# Substitutions in a nanobody designed against CbiX

The target is the cobalamin biosynthesis protein CbiX.

Target sequence: MAGRALVLFAHGARDARWREPFDRLRERLAAQQPDVDTRLAFLELMAPDLPGTIADLAANGTQSITIVPVFFGQGGHLRRDLPALVAQCTQAHPALSIRCADAVGEDDAVLDAIAGYCVRQLG

Starting nanobody, numbered sequentially along the chain: EVQLVESGGGLVQPGGSLRLSCAASGSFFEVELMAWYRQAPGKGRELVAGIIFGDNIKYADSVKGRFTISRDNAKNTLYLQMNSLRPEDTAVYYCAFLLEVRRGGELEQYWGQGTLVTVSS

Predicted complex (target, then binder):
């Protein structure tokens, strides 16, 4: 049985409260997928970072990791820094199967949900 | 569909040399990692050498000075020049690429089938 993990990847910010919506997302995912080790990691300014999270998962027997960037757009940090981080982690952990999904903002169903929310604010 | 094909393995005497090649075919946007791994019988898979985009090259300590990784971006081909081969280098060698398949950022890892290198008298 291969251990599976899902890592929500977020930008990070200096204000610790910035992570609160991501913590709520992680909790919902953990409830929906109790057999999957669901983690939250940050690009910068907050702990834990992505390399540290992946190393901890590897040390705990994880074999398959899916990274999901929780970003709306693909700014310079995402375009340059995320592929490099994923490559570093992939190279460092030959026993892991690591993939990185498209950022959530690229998904049509996510956009539909956001649009629905926006429409509800009209009235 | 992306495929990786290794070649160049074989039987060689200690002190000899081999050059491995790994050619990527299929459609993809960018290559983020090109690496060689090896797996000896009864052992786990280990990194031999890798290139992260931007020419960041890393070698396993056991092969530094003896092996040279290189790439030909025009052909999407990864090479491993293996010199001064030792019996402990005997393993199945795998190439692996981390690819951005479509513009949009999704990264997937692809593996070749492996090529056997045997270093024996």
């Amino acid at each position: 049985m291969a251990g599976r993990a899902l890592v929500l990847f977020a930008h990070g910010a200096r204000d610790a409260r910035w992570r609160e919506p991501f913590d709520r997302l992680r909790e919902r995912l953990a409830a929906q997928q109790p057999d999957v080790d669901t983690r939250l990691a940050f690009l910068e300014l907050m702990a834990p970072d992505l390399p540290g999270t992946i190393a901890d998962l590897a040390a705990n027997g994880t074999q398959s990791i899916t990274i999901v960037p929780v970003f709306f757009g693909q700014g310079g940090h995402l375009r340059r820094d995320l592929p490099a981080l994923v490559a570093q982690c992939t190279q460092a952990h030959p026993a892991l199967s690591i993939r990185c999904a498209d950022a959530v903002g690229e998904d049509d169903a996510v956009l539909d949900a956001i649009a629905g929310y926006c429409v509800r604010q009209l009235g | 569909e992306v495929q990786l094909v290794e070649s160049g393995g074989g039987l060689v005497q200690p002190g000899g040399s081999l050059r491995l090649s790994c050619a990527a075919s299929g459609s993809f946007f960018e290559v983020e990692l090109m690496a060689w791994y090896r797996q000896a019988p009864g052992k786990g898979r280990e990194l031999v050498a890798g290139i992260i985009f931007g020419d960041n090259i890393k070698y396993a300590d056991s092969v530094k000075g003896r092996f040279t990784i290189s790439r030909d971006n025009a052909k999407n081909t990864l090479y491993l020049q293996m010199n001064s081969l030792r019996p402990e280098d005997t393993a199945v060698y795998y190439c692996a690429f981390l690819l951005e398949v479509r513009r949009g950022g999704e990264l997937e890892q692809y593996w070749g089938q492996g090529t056997l290198v045997t270093v024996s008298s």

All structures here are predicted, and each outcome is computed from the modelled interface rather than measured.

## p.Glu100Gly

What happens when Glu100, in the binder's CDR3 loop, becomes glycine?

Result: The variant scores below the starting sequence, which remains the working design. Glu100 only grazes target Arg79, yet with glycine the nanobody cannot be placed reliably. So faint a contact hardly explains the loss; added loop flexibility may contribute.

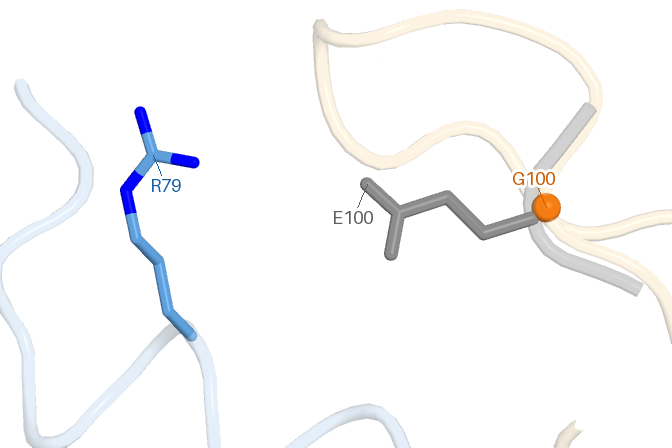
Position 100 in p.Glu100Gly beside target Arg79, with the old side chain gray, the new residue orange and target residues blue. The close-ups each come from a single predicted structure, whose polar contacts are dashed; the description keeps to bonds found in a majority of the models.

## p.Leu98Val

Can the shorter valine stand in for Leu98 in CDR3?

Result: This substitution is predicted to destabilize the complex greatly and is discarded. Leu98 rests against Val86 and Ala87 on a target helix, and the variant has no dependable pose. Valine, also hydrophobic, may lack the reach or shape to fill that space.

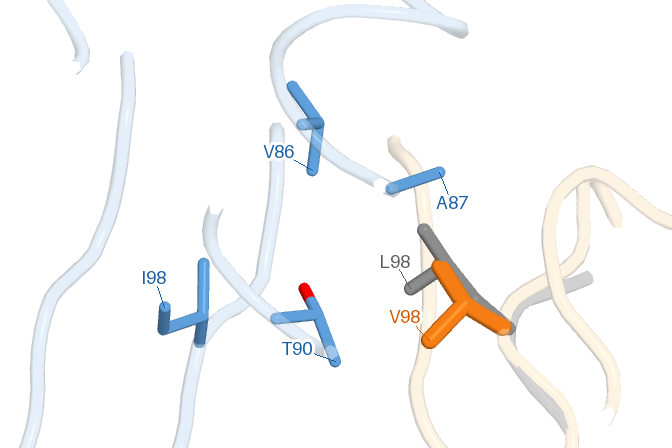
p.Leu98Val laid onto the working design's pose, with target Val86, Ala87, Thr90 and Ile98.

## p.Leu33Ile

Does it matter if Leu33 in CDR1 becomes its isomer, isoleucine?

Result: The variant is far inferior by the score, so Leu33 stays. Leucine lies against target Thr90 and Gln91, whereas the isoleucine variant's placement is uncertain. Isoleucine branches closer to the backbone, which may make it a poor fit against the helix.

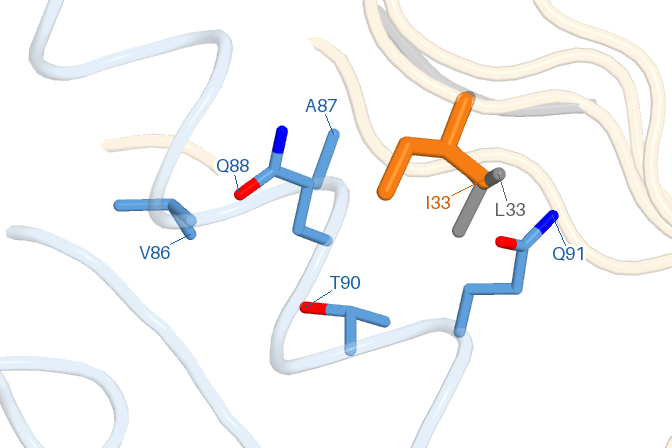
p.Leu33Ile overlaid on the earlier pose, near target Ala87, Thr90 and Gln91.

## p.Gly50Glu and p.Arg103His

How does the binder fare with glutamate at CDR2 position 50 and histidine at CDR3 position 103?

Result: The pair is expected to reduce affinity sharply, and neither is kept. Gly50 brushes target Gln91, and binder Arg103 sits near the like-charged target Arg79; the variant yields no trustworthy arrangement. Histidine should ease the repulsion, while glutamate could crowd a site that had no side chain, but their effects cannot be separated.

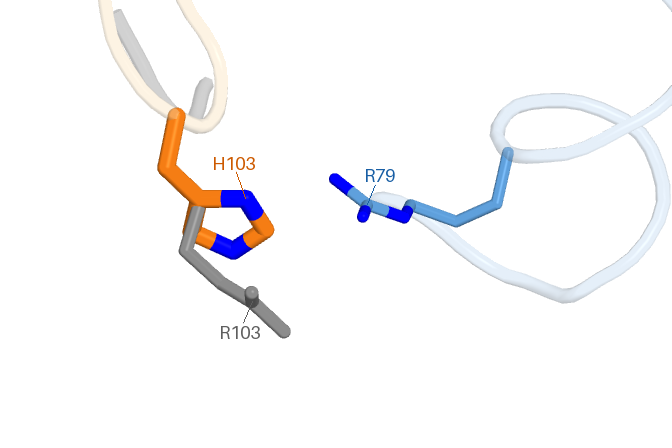
p.Arg103His superimposed on the earlier pose, with target Arg79.

## p.Ile52Phe and p.Glu106Lys

What follows from an aromatic ring at CDR2 position 52 and a charge reversal at CDR3 position 106?

Result: The variant scores far below the working design and is dropped. Ile52 contacts target Ala87, Gln88 and Gln91. Binder Glu106 forms a salt bridge with target Arg99, touches Ala101 and makes a backbone hydrogen bond to the like-charged Asp102. With no reliable new pose, the causes are conjecture: lysine may repel Arg99, or phenylalanine may be too bulky for the helix.

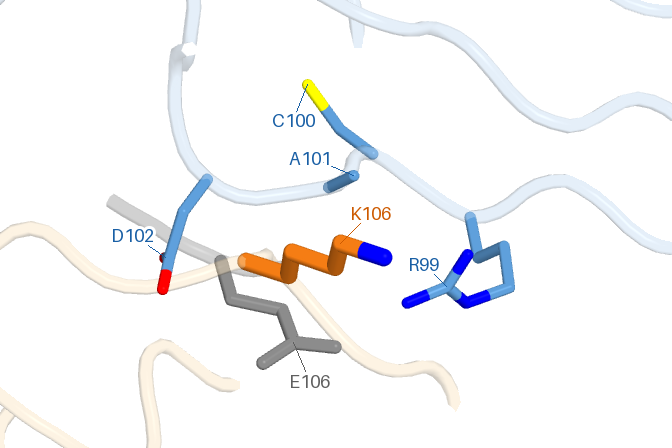
p.Glu106Lys laid onto the earlier pose, beside target Arg99, Ala101 and Asp102.

## p.Leu98Met

Can unbranched methionine take the place of the binder's Leu98?

Result: Methionine is predicted to diminish binding greatly, and leucine is retained. The packing against target Val86 and Ala87 gives way to an uncertain pose. Since both a shorter and a more flexible hydrophobic residue fare badly, the site probably depends on leucine's particular shape.

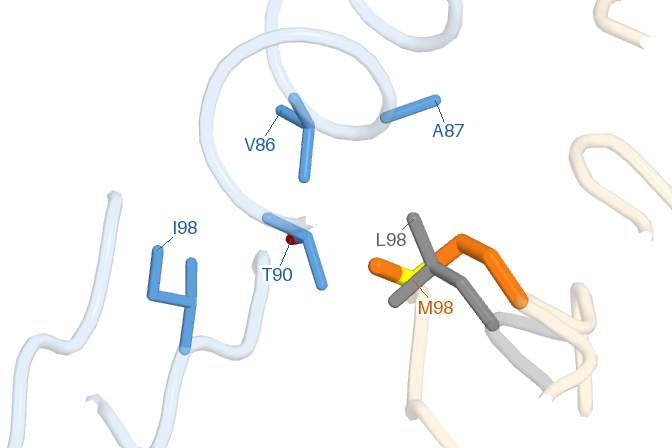
p.Leu98Met with target Val86, Ala87, Thr90 and Ile98.

## p.Lys58His and p.Leu107Met

What is the effect of histidine at CDR2 position 58 together with methionine at CDR3 position 107?

Result: By the score this variant is far inferior, and it is set aside. Lys58 leans on target Gln91. Binder Leu107 nestles among target Pro83, Val86 and Cys100, sharing a main-chain hydrogen bond with the last. The variant cannot be positioned with confidence. Disturbing that hydrophobic fit is a plausible cause, though neither substitution is tested alone.

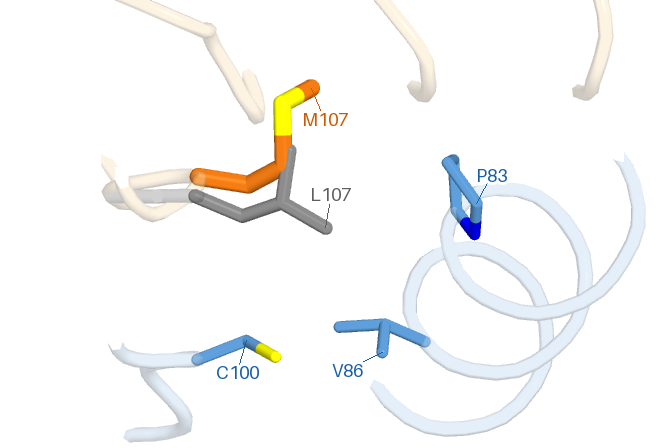
p.Leu107Met overlaid on the earlier pose, with target Pro83, Val86 and Cys100.

## p.Gly104Asp, p.Gly105Ala and p.Leu107Asn

What if two CDR3 glycines gain side chains and Leu107 becomes asparagine?

Result: Together they are predicted to destabilize the complex severely, so the working design stands. Gly104 skims target Gln74, Arg79 and Asp102, while binder Gly105 skims target Cys100 and Asp102. No dependable pose emerges afterward. Polar asparagine probably suits Leu107's hydrophobic niche poorly, but replacing the glycines could also strain the loop.

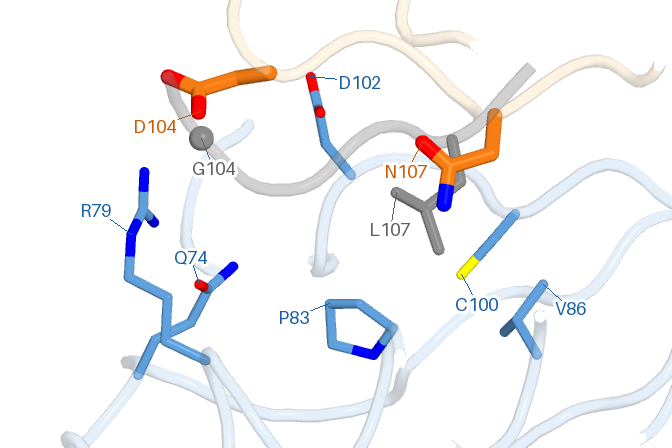
p.Gly104Asp and p.Leu107Asn amid target Gln74, Arg79, Pro83, Val86, Cys100 and Asp102.

## p.Glu32Ile

How does exchanging Glu32 in CDR1 for isoleucine affect the complex?

Result: The substitution is expected to enhance affinity greatly, and this variant becomes the working design. Both residues contact target Pro83, but a hydrophobic side chain is probably a better partner for the nonpolar ring than a carboxylate that needs water around it. Contacts also appear elsewhere: binder Arg45 meets target Pro94, and binder Phe53 meets target Pro83 and Ala84.

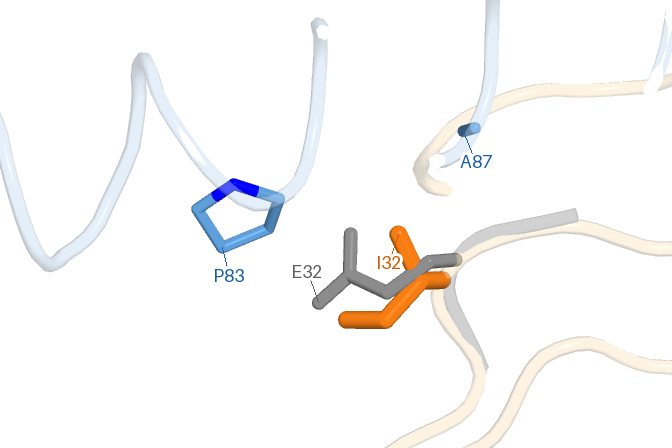
p.Glu32Ile next to target Pro83 and Ala87.

## p.Glu100Arg and p.Glu106Leu

With Ile32 in place, what comes of changing CDR3 glutamates 100 and 106 to arginine and leucine?

Result: The variant scores above the working design, and both substitutions carry forward. Glu100, by now in a salt bridge with target Arg79, gives way to an arginine that hydrogen-bonds to that residue's backbone. Leu106 gives up the salt bridge to target Arg99 but keeps the Ala101 contact and the backbone hydrogen bond to Asp102. Binder Gly105 gains its own backbone bond to Asp102. Removing negative charge near this aspartate may help, although the gain belongs to the pair.

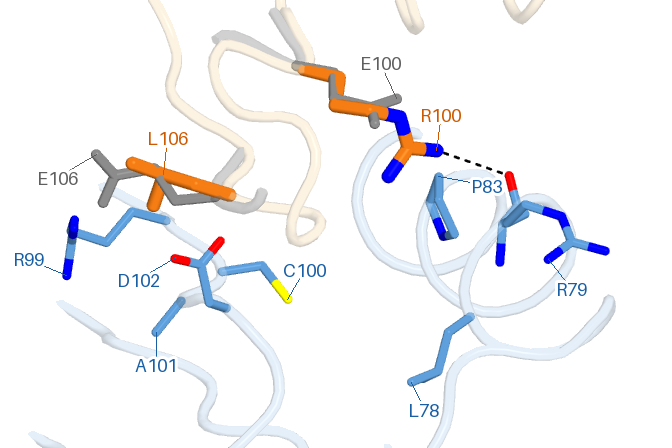
p.Glu106Leu and p.Glu100Arg with target Arg79, Arg99, Ala101 and Asp102.

## p.Arg103Lys

Does lysine behave differently from arginine at CDR3 position 103?

Result: The variant scores about level with the working design, which keeps Arg103. Either residue makes only glancing contact with target Gln74, and the charge is conserved, so little changes at the interface.

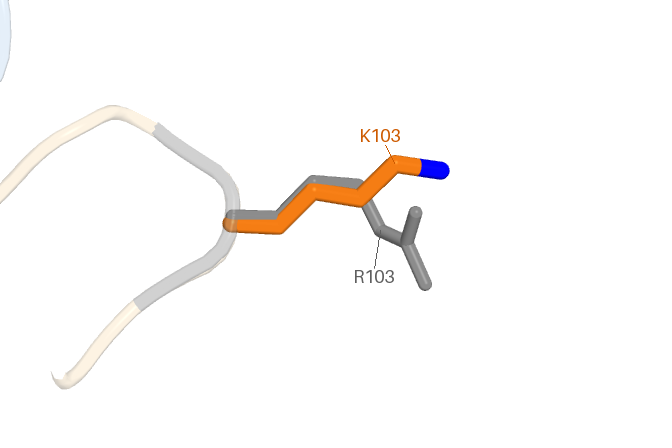
p.Arg103Lys, with no target residue near enough to be drawn.

## p.Ile51Trp and p.Phe53Ile

What happens when CDR2 gains an aromatic side chain at position 51 and loses one at 53?

Result: The combination is predicted to diminish binding and is not adopted. Position 51 scarcely reaches target Gln91 with either residue. Binder Phe53 lies against target Arg80, Pro83 and Ala84, whereas Ile53 holds no lasting contact. The cost could come from that lost packing or from fitting bulky tryptophan into the nanobody.

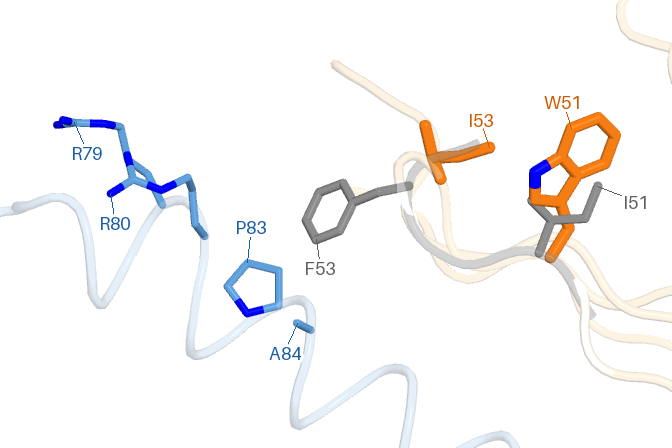
p.Phe53Ile and p.Ile51Trp with target Arg79, Arg80, Pro83 and Ala84.

## p.Leu106His and p.Leu107Trp

How do histidine and tryptophan compare with the neighboring CDR3 leucines?

Result: This variant is inferior by the score, so both leucines remain. His106 hydrogen-bonds to target Arg99 and contacts Arg99, Cys100 and Ala101, but lacks the backbone bond to Asp102. Trp107 preserves the interactions with target Pro83 and Cys100 while losing Val86.

Elsewhere, binder Ile32 and Glu108 gain packing, but binder Ile52, Arg100 and Arg102 lose their links to target Gln91, Arg79 and Asp102, respectively. The larger rings may shift the binder enough to outweigh the new contacts.

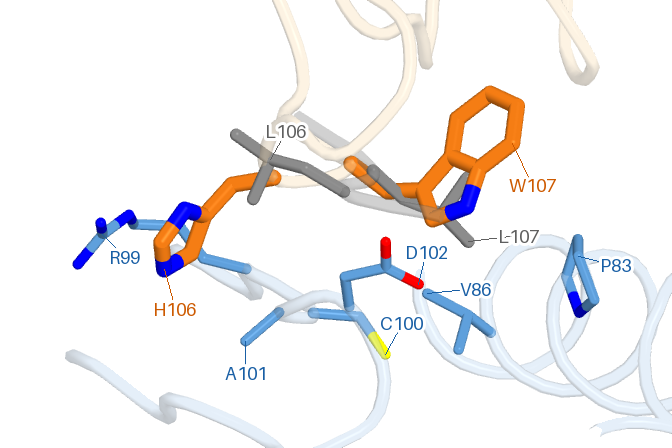
p.Leu107Trp and p.Leu106His against target Pro83, Val86 and Arg99 through Asp102.

## p.Val101Leu, p.Arg103Gly and p.Gly105Leu

What results from leucines at CDR3 positions 101 and 105, with glycine at 103?

Result: The set is predicted to boost binding, and all three enter the working design. Leu105 keeps glycine's backbone bond to target Asp102 and adds packing against Pro69, Gln74 and Leu78. Where binder Arg103 only brushed target Gln74, Gly103 makes a backbone hydrogen bond to target Arg79. Binder position 101 has no persistent contact before or after.

Binder Glu108 also gains packing against target Arg99, while binder Gly104 loses a backbone bond to target Gln74. Covering a largely hydrophobic patch with Leu105 is an appealing explanation, but no variant isolates it.

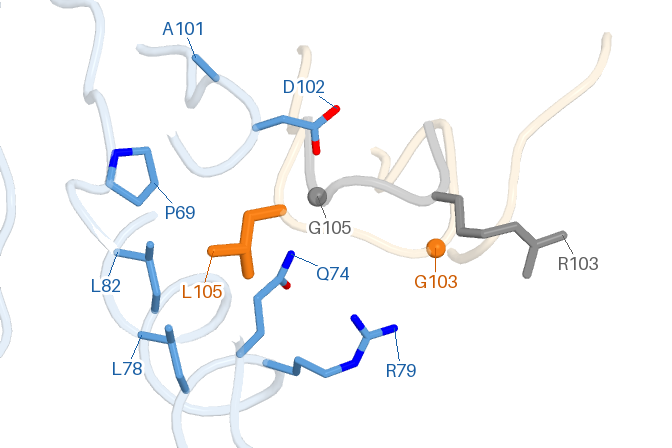
p.Gly105Leu and p.Arg103Gly among target Pro69, Gln74, Leu78, Arg79 and Asp102.

## p.Phe53Lys

What does lysine do in place of the CDR2 ring at position 53?

Result: Predicted binding is essentially unchanged, and Phe53 stays. Its contacts with target Arg80 and Ala84 disappear, and lysine forms no stable replacement. That packing thus seems dispensable here, hinting that tryptophan contributed to the earlier loss with p.Ile51Trp and p.Phe53Ile, although the working design has since changed.

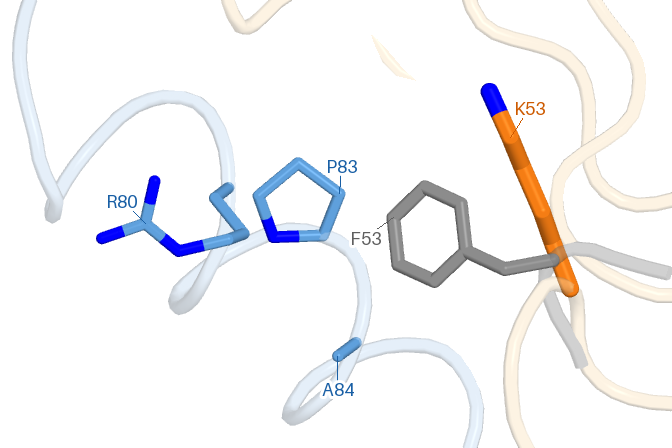
p.Phe53Lys near target Arg80, Pro83 and Ala84.

## p.Lys58Asp and p.Arg100Val

How does the design respond to aspartate at CDR2 position 58 and valine at CDR3 position 100?

Result: The pair is expected to reduce affinity greatly and is rejected. Position 58 has only marginal contact with target Gln91 either way. Valine loses Arg100's hydrogen bond to the backbone of target Arg79, and binder Gly103 loses its bond to Arg79 too. Arginine may therefore brace the loop despite the nearby like charge, though a cost from Asp58 cannot be excluded.

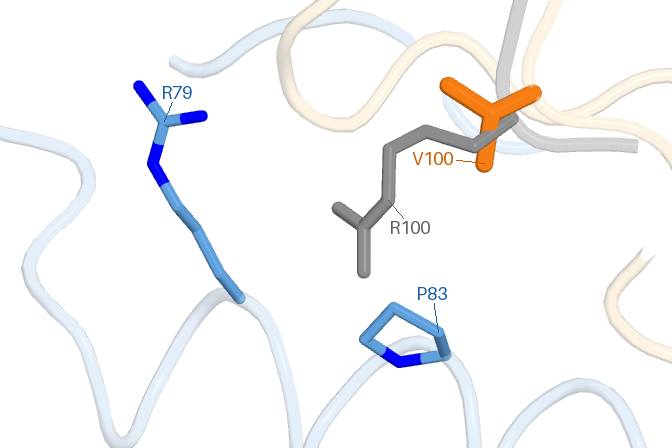
p.Arg100Val beside target Arg79 and Pro83.

## p.Phe53Leu and p.Glu108Asp

What is the effect of smaller side chains at CDR2 position 53 and CDR3 position 108?

Result: The variant scores below the working design and is not kept. Leu53 still touches target Ala84 but no longer Arg80. Binder Glu108 packs against target Arg99 and forms a salt bridge with it, while the shorter aspartate hardly reaches it. Because position 53 tolerates lysine, the lost salt bridge is the likelier cause.

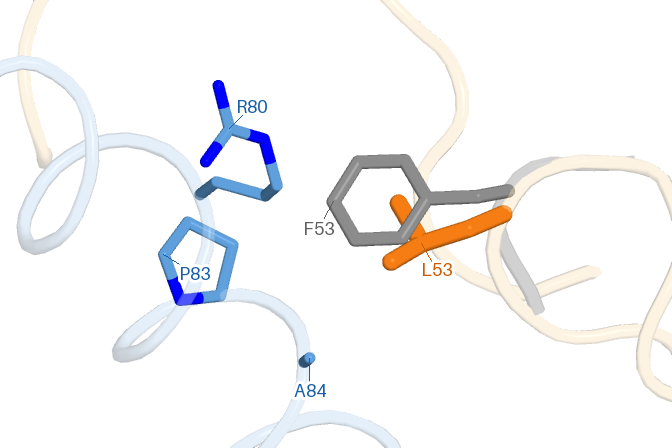
p.Phe53Leu with target Arg80, Pro83 and Ala84.

## p.Arg102His

Can histidine replace Arg102 in the binder's CDR3?

Result: The two designs score about the same, and Arg102 is retained. Its salt bridge with target Asp102 vanishes, and histidine finds no steady partner. The contacts alone do not explain this tolerance; the bridge may simply contribute little.

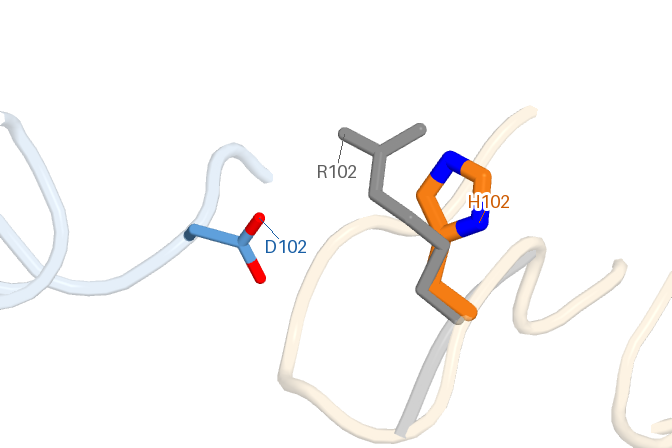
p.Arg102His and target Asp102.

## The final design

The best design overall carries p.Glu32Ile, p.Glu100Arg, p.Val101Leu, p.Arg103Gly, p.Gly105Leu and p.Glu106Leu. It is far superior to the start by the score, and its interface is predicted with confidence.

Final sequence: EVQLVESGGGLVQPGGSLRLSCAASGSFFEVILMAWYRQAPGKGRELVAGIIFGDNIKYADSVKGRFTISRDNAKNTLYLQMNSLRPEDTAVYYCAFLLRLRGGLLLEQYWGQGTLVTVSS

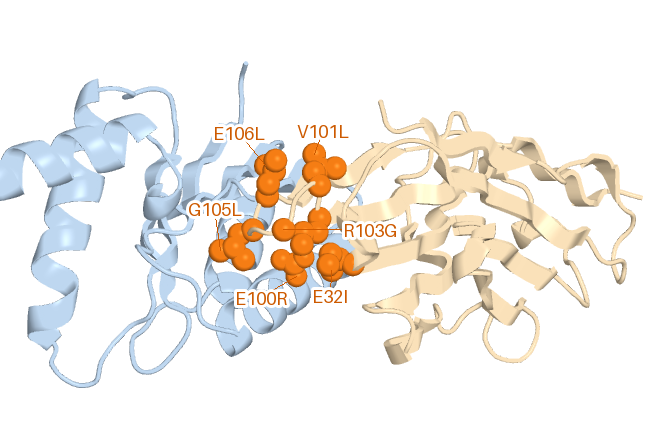
The whole final complex, with the target pale blue, the binder pale orange and side chains that differ from the start as orange spheres.

## What this target wants from a binder

The predictions favor closely fitted hydrophobic side chains along the target's helical surface from Pro83 to Gln91. Binder Ile32, against target Pro83, is the only gain traced to a single substitution. Leucine is preferred at binder positions 33 and 98, where even similar residues fare much worse. Binder Ile52 and Leu107 also appear worth preserving, though they are changed only in combinations.

In CDR3, the predictions favor leucines at 105 and 106, which pair packing with backbone hydrogen bonds to target Asp102, along with Arg100 and Gly103 bonding to target Arg79. Position 108 seems to need glutamate's length to reach target Arg99. These preferences all rest on grouped substitutions. Binder positions 53 and 102 look more forgiving, each giving up contacts at no evident cost.

The modelled outcomes argue against glutamate at binder position 32, very short side chains at 100, polar or bulky replacements at 107, and any assumption that one hydrophobic residue can substitute for another against the helix.